Designing a minibinder for a stress-response A/B barrel protein

The starting design is an 86-residue helical minibinder that rests its first and third helices, along with a loop, against a helical surface of a bacterial stress-response A/B barrel domain-containing protein. All structures and binding effects described here are computed, not measured.

Target sequence: MIHHIVLFRLKPGITWDSPEVRAAEELQERMGEEIPDLRAWTCGRNITDRAAAHDYAVLGLLDDEAALARYLAHPFHRRTAEAWTALSDRVLADIPARPAPPTTRFPHHPEGDSRVRTR

Starting binder sequence: HLTQDEIYQIKYEKAEKKIQKEFKKIYKEKASGSLEEAFNIMYKLGLPEFKKFLKEEGLDAMMGDDDIQLILKVMIKEFLKKVRSQ

On binder helix 1, Asp5 forms a salt bridge with target Arg79, Tyr8 lies against target Ala73, Pro75 and Arg78, and Tyr12 also meets Ala73. The binder's loop residue Met62 leans on target Arg78. On binder helix 3, Asp67, Leu70, Ile71 and Val74 cover a patch rich in alanine and leucine, while Lys77 pairs with target Glu65. All mutations below are in the binder.

Q: In round 1, what comes of p.Met62Arg, p.Leu70Tyr and p.Leu72Val?

A: The trio is predicted to be helpful, and this design becomes the reference, the best so far, on which new mutations are made. Binder position 62 shifts from target Arg78 to Glu82, a natural partner for arginine. Binder Tyr70 keeps the leucine's packing against target Leu68 and Leu72 and adds a hydrogen bond to Glu65. Binder position 72 has no lasting contact either way. No single mutation can be credited.

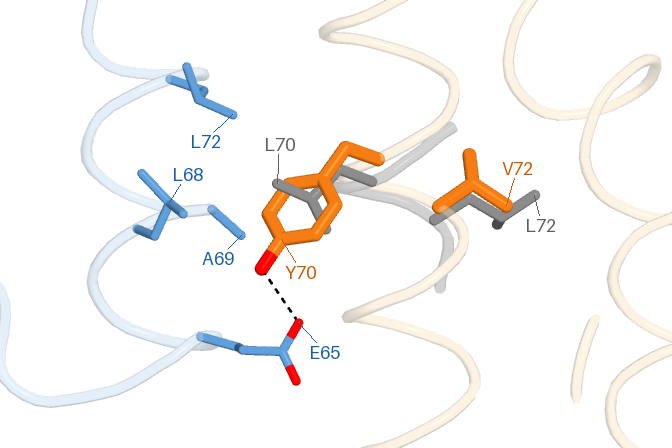
Binder p.Leu70Tyr and p.Leu72Val, with old side chains gray, new ones orange, and target Glu65, Leu68, Ala69 and Leu72 blue. These views use one predicted model apiece and draw its polar contacts as dashes; some don't hold up in repeat predictions, and the text doesn't count them.

Q: How do p.Tyr8Ile, p.Ala61Tyr and p.Val74Leu fare in round 2?

A: The modelled interaction gets much weaker, so the reference stands. Binder position 8 loses target Arg78, position 74 loses target Ala69, and the new loop tyrosine only grazes target Glu82. Binder Ile71 also sheds packing, and the Lys77 salt bridge opens, leaving several possible causes.

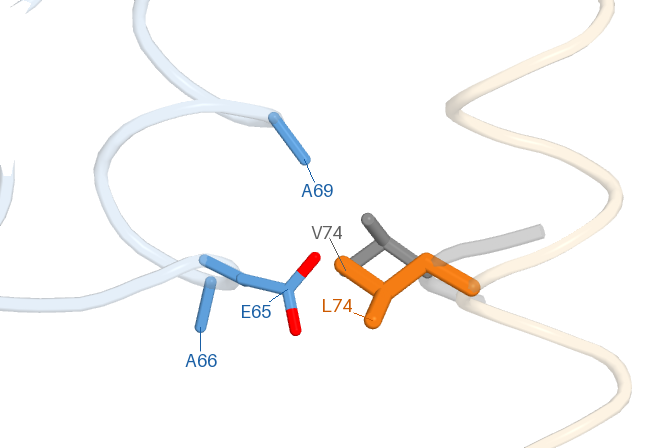
Binder p.Val74Leu beside target Glu65, Ala66 and Ala69.

Q: What do p.Tyr8Phe and p.Lys14Arg do in round 3?

A: They are expected to enhance affinity, and both are kept. Binder Phe8 covers target Pro75 and Arg78 as tyrosine did, suggesting that the hydroxyl is dispensable. Position 14 makes no stable contact. Elsewhere, target Arg78 gains a backbone hydrogen bond with binder Arg62 and a salt bridge with binder Asp67, while binder Glu78 settles against target Ala66. The benefit may therefore be indirect.

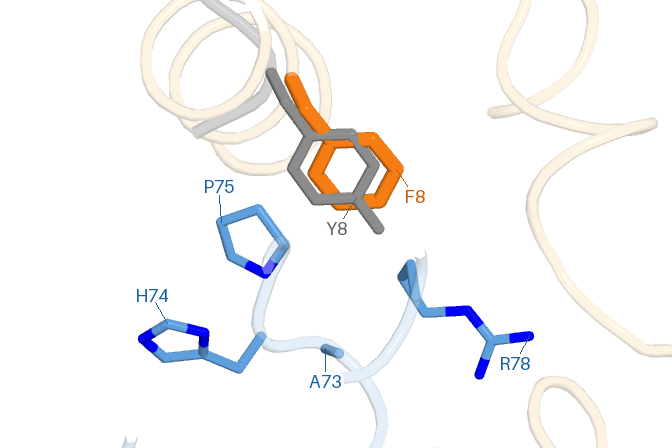
Binder p.Tyr8Phe with target Ala73, His74, Pro75 and Arg78.

Q: Round 4 tries p.Phe8Asn and p.Arg62Met. What happens?

A: The pair is inferior by the score and is dropped. Both new side chains merely brush target Arg78. Gone are the ring's packing on target Pro75 and the salt bridge that binder Arg62 makes with target Glu82 in the reference. Either loss could matter.

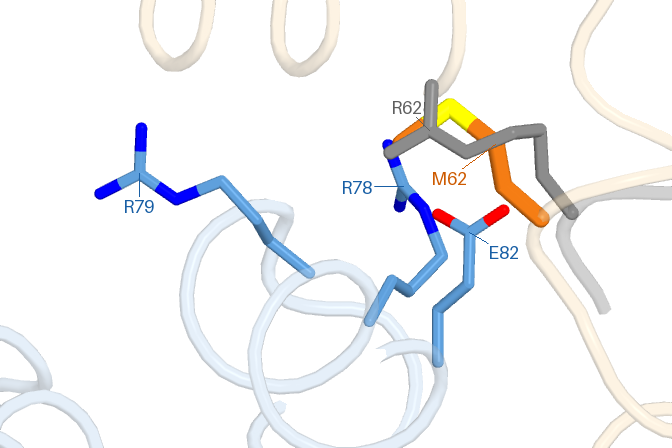
Binder p.Arg62Met near target Arg78, Arg79 and Glu82.

Q: What about p.Val74Met alone, in round 5?

A: It is predicted to be very harmful, and valine stays. Methionine still touches target Glu65 and Ala69, but its helix 3 neighbours suffer: Ile71 loses target Ala69, Lys77 its salt bridge, and Glu78 target Ala66. A longer side chain probably keeps the helix from seating closely.

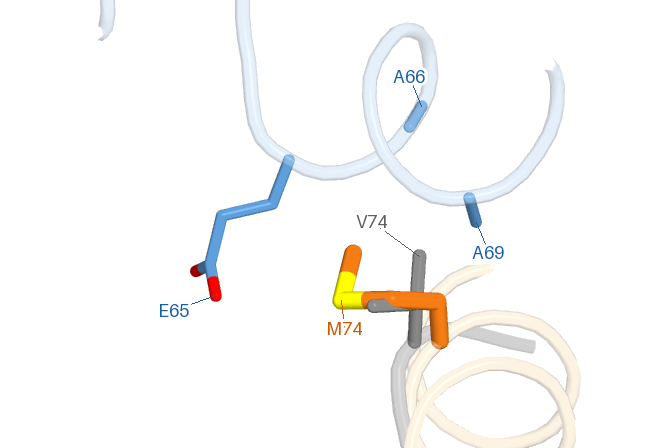
Binder p.Val74Met with target Glu65, Ala66 and Ala69.

Q: How does round 6 go, with p.Asp67Leu, p.Tyr70Phe and p.Ile71Phe?

A: This design is far inferior by the score and is set aside. All three helix 3 residues find nonpolar contacts, but the salt bridge to target Arg78 and the hydrogen bond to target Glu65 disappear. Binder Phe8, Arg62 and Met63 lose packing too. Here, extra hydrophobic surface appears a poor trade for polar pairing.

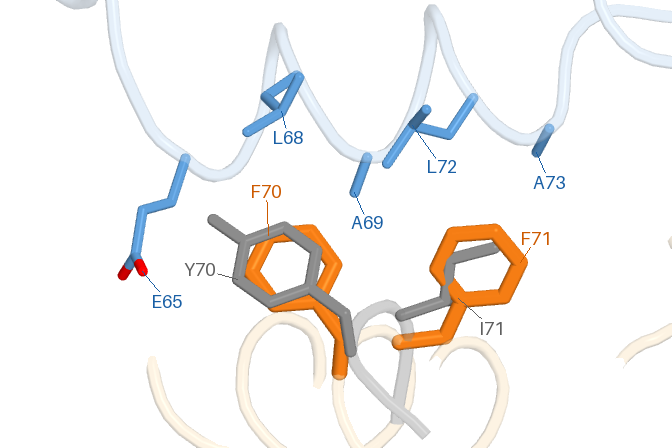
Binder p.Tyr70Phe and p.Ile71Phe among target Glu65, Leu68, Ala69, Leu72 and Ala73.

Q: What follows from p.Asp66Met and p.Ile71Tyr in round 7?

A: They are expected to reduce affinity sharply, and neither is kept. In the reference, binder Asp66 has no steady partner, whereas Ile71 nestles against target Ala69, Leu72 and Ala73. The mutant cannot be placed reliably on the target, so its contacts are unknown.

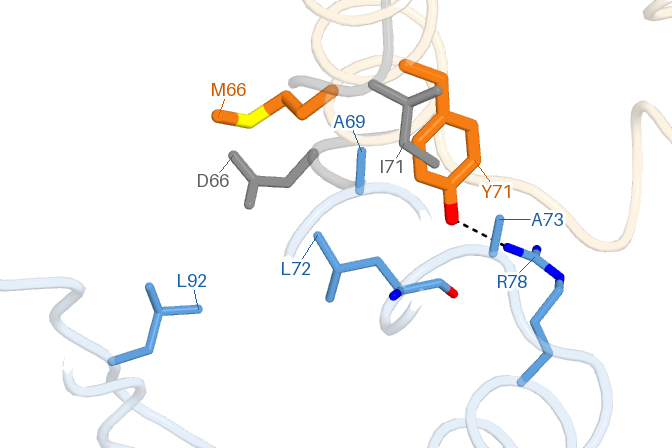
Binder p.Ile71Tyr and p.Asp66Met with target Ala69, Leu72, Ala73, Arg78 and Leu92.

Q: And p.Arg62Lys with p.Lys77Tyr, in round 8?

A: The modelled interaction gets weaker, leaving the reference in place. Binder Lys62 remains positive, but sits near the like charge of target Arg78 instead of pairing with Glu82. Binder Tyr77 gives up the salt bridge to target Glu65 and finds no substitute. Both broken charge pairs may contribute.

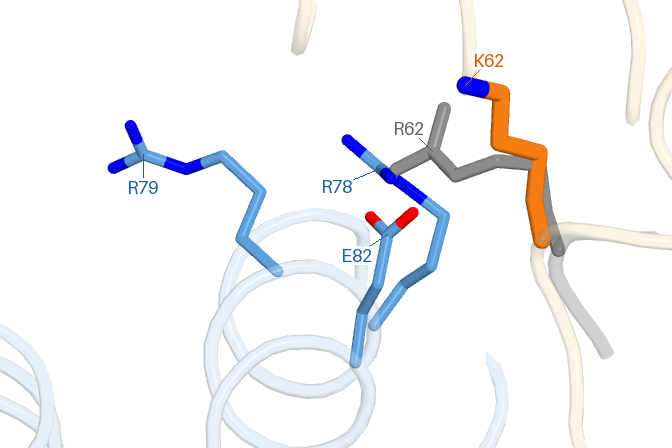
Binder p.Arg62Lys beside target Arg78, Arg79 and Glu82.

Q: What does p.Ile71Tyr do by itself in round 9?

A: It is predicted to be very harmful and is discarded. Again no trustworthy pose emerges, so this mutation suffices for a setback like that of round 7. A large, polar-tipped ring probably cannot fit where isoleucine meets target Ala69, Leu72 and Ala73.

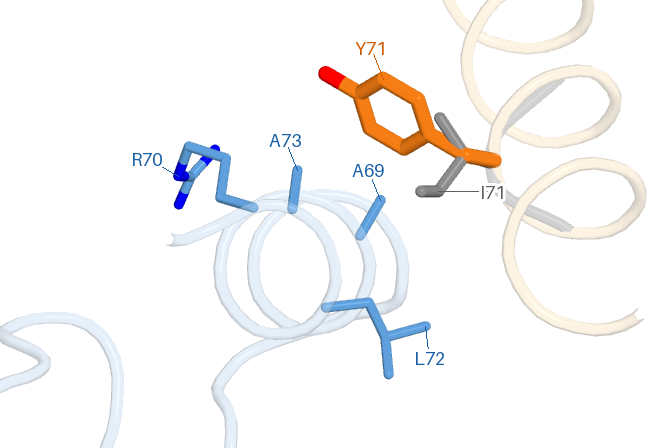
Binder p.Ile71Tyr near target Ala69, Arg70, Leu72 and Ala73.

Q: What is the effect of p.Lys21Asn in round 10?

A: It is predicted to be harmless, with no clear gain, and is not adopted. Neither side chain at this helix 1 position holds a target contact. Binder Val74 picks up target Ala66, to little apparent effect.

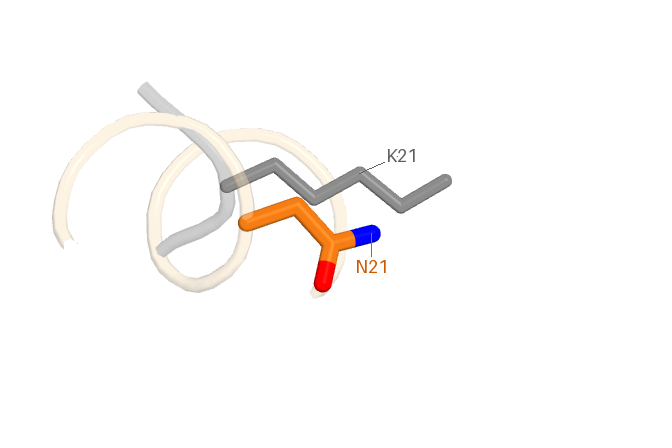
Binder p.Lys21Asn, with no target residue near enough to draw.

Q: Round 11 brings p.Met63Phe. How does it compare?

A: It is superior by the score and joins the reference. This binder loop residue retains its packing against target Arg78 and now also reaches Ala73. The broad, rigid ring plausibly spans the alanine and the arginine's hydrocarbon stem better than flexible methionine does.

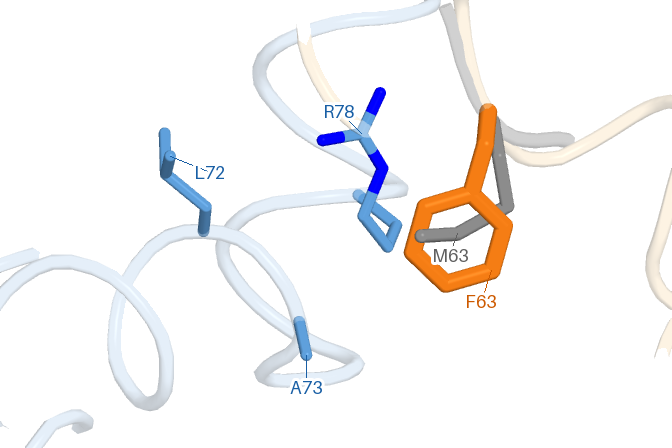
Binder p.Met63Phe with target Leu72, Ala73 and Arg78.

Q: Where do p.Arg62Met and p.Tyr70Phe lead in round 12?

A: They are expected to reduce affinity and are left behind. Binder Met62 rests on target Arg78, with no salt bridge to Glu82. Binder Phe70 keeps the ring's packing and adds target Ala69, but lacks a hydroxyl to bond with Glu65. At least one of the lost polar links seems to matter.

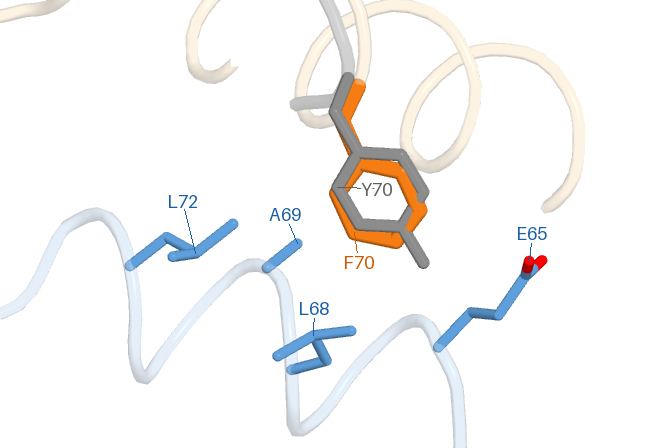
Binder p.Tyr70Phe beside target Glu65, Leu68, Ala69 and Leu72.

Q: What of p.Arg62Gly, p.Phe63Met and p.Tyr70Leu in round 13?

A: The modelled interaction gets far weaker, and the reference holds. The glycine forfeits target Glu82, the methionine Ala73, and the leucine Glu65. Binder Asp67 also parts from target Arg78. These losses probably add up, and glycine may loosen the loop.

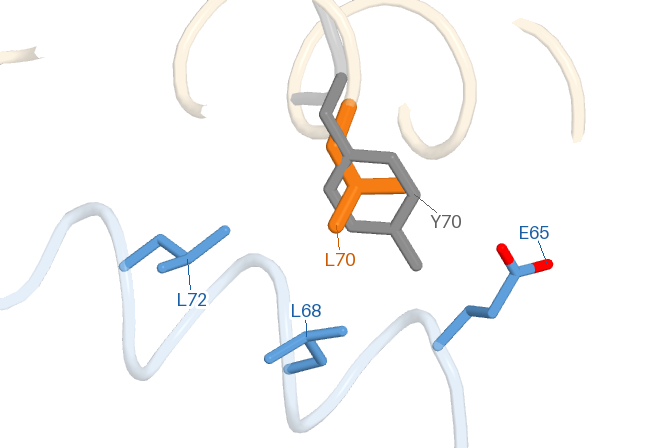
Binder p.Tyr70Leu with target Glu65, Leu68 and Leu72.

Q: How do p.Phe8Asp, p.Arg62Met and p.Gly64Glu perform in round 14?

A: The set is predicted to be harmful and is not retained. In the binder loop, Glu64 gains a hydrogen bond to target Thr85, and nearby binder Asp67 switches its salt bridge from target Arg78 to Arg90. Binder Asp8 and Met62, however, only skim Arg78. The new links apparently fail to repay the lost contacts with target Pro75 and Glu82.

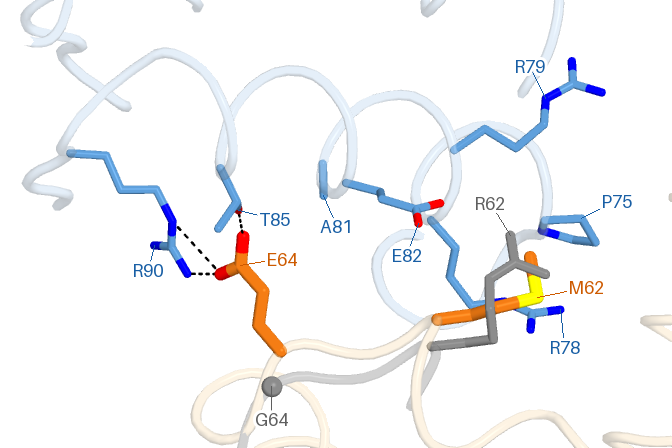
Binder p.Arg62Met and p.Gly64Glu with target residues including Arg78, Glu82, Thr85 and Arg90.

Q: In round 15, what results from p.Asp67Trp?

A: It is far inferior by the score, so aspartate remains. Tryptophan lies against target Arg78 and Ala81 but cannot form a salt bridge, and binder Ile71 loses target Ala69 and Leu72. The bulky ring may nudge helix 3 out of place.

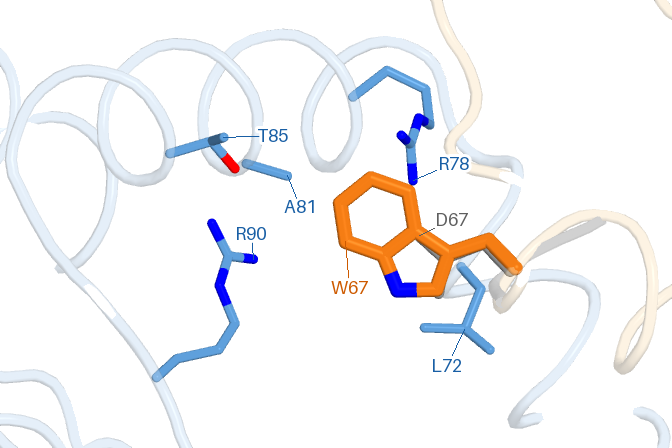
Binder p.Asp67Trp among target Leu72, Arg78, Ala81, Thr85 and Arg90.

Q: How does p.Thr3Ser fare in round 16?

A: Predicted binding is about the same, and the reference keeps threonine. Neither residue, close to the binder's amino terminus, engages the target steadily.

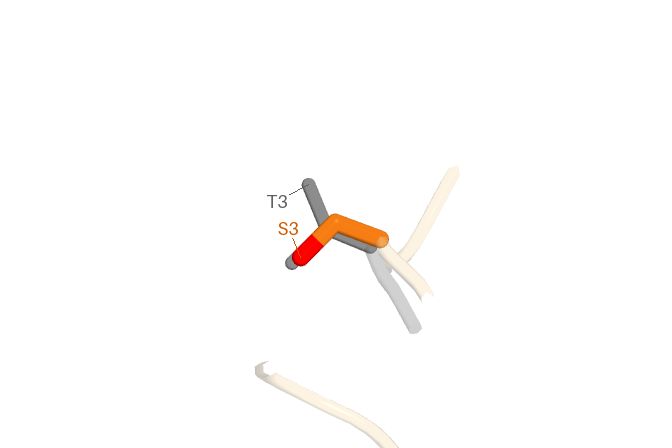
Binder p.Thr3Ser, with no target residue within drawing range.

The best design overall comes from round 11 and carries p.Tyr8Phe, p.Lys14Arg, p.Met62Arg, p.Met63Phe, p.Leu70Tyr and p.Leu72Val. It is far superior to the start by the score, and its interface is predicted with confidence.

Final binder sequence: HLTQDEIFQIKYERAEKKIQKEFKKIYKEKASGSLEEAFNIMYKLGLPEFKKFLKEEGLDARFGDDDIQYIVKVMIKEFLKKVRSQ

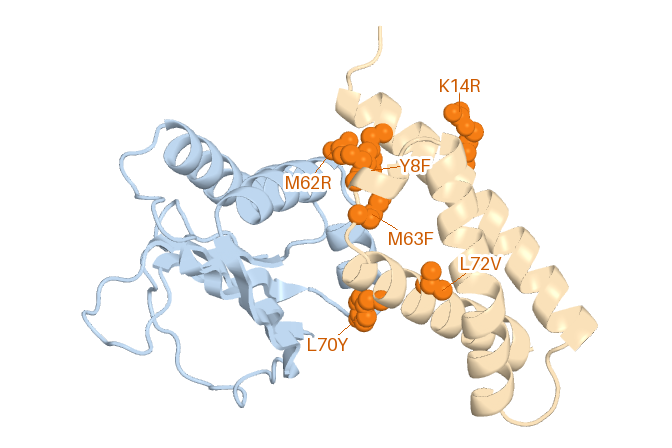
The whole final complex, with the target pale blue, the binder pale orange, and side chains that differ from the start as orange spheres.

For this target, the predictions favor a close nonpolar fit bordered by matched charges. Compact, branched binder Ile71 and Val74 suit the surface around target Ala69. Aromatic rings suit binder position 8, against target Pro75 and Arg78, and position 63, against target Ala73 and Arg78. Binder Tyr70 offers both leucine packing and a hydrogen bond to target Glu65. Binder Asp5 and Asp67 pair with target Arg79 and Arg78, and binder Arg62 and Lys77 with target Glu82 and Glu65, respectively. The preferences at positions 8, 62, 70 and 77 rest on combined mutations, and position 5 is untested.

The predictions most clearly disfavor added bulk on helix 3, as with tryptophan at 67, tyrosine at 71 or methionine at 74. More tentatively, they argue against giving up salt bridges or hydrogen bonds for extra hydrophobic contact.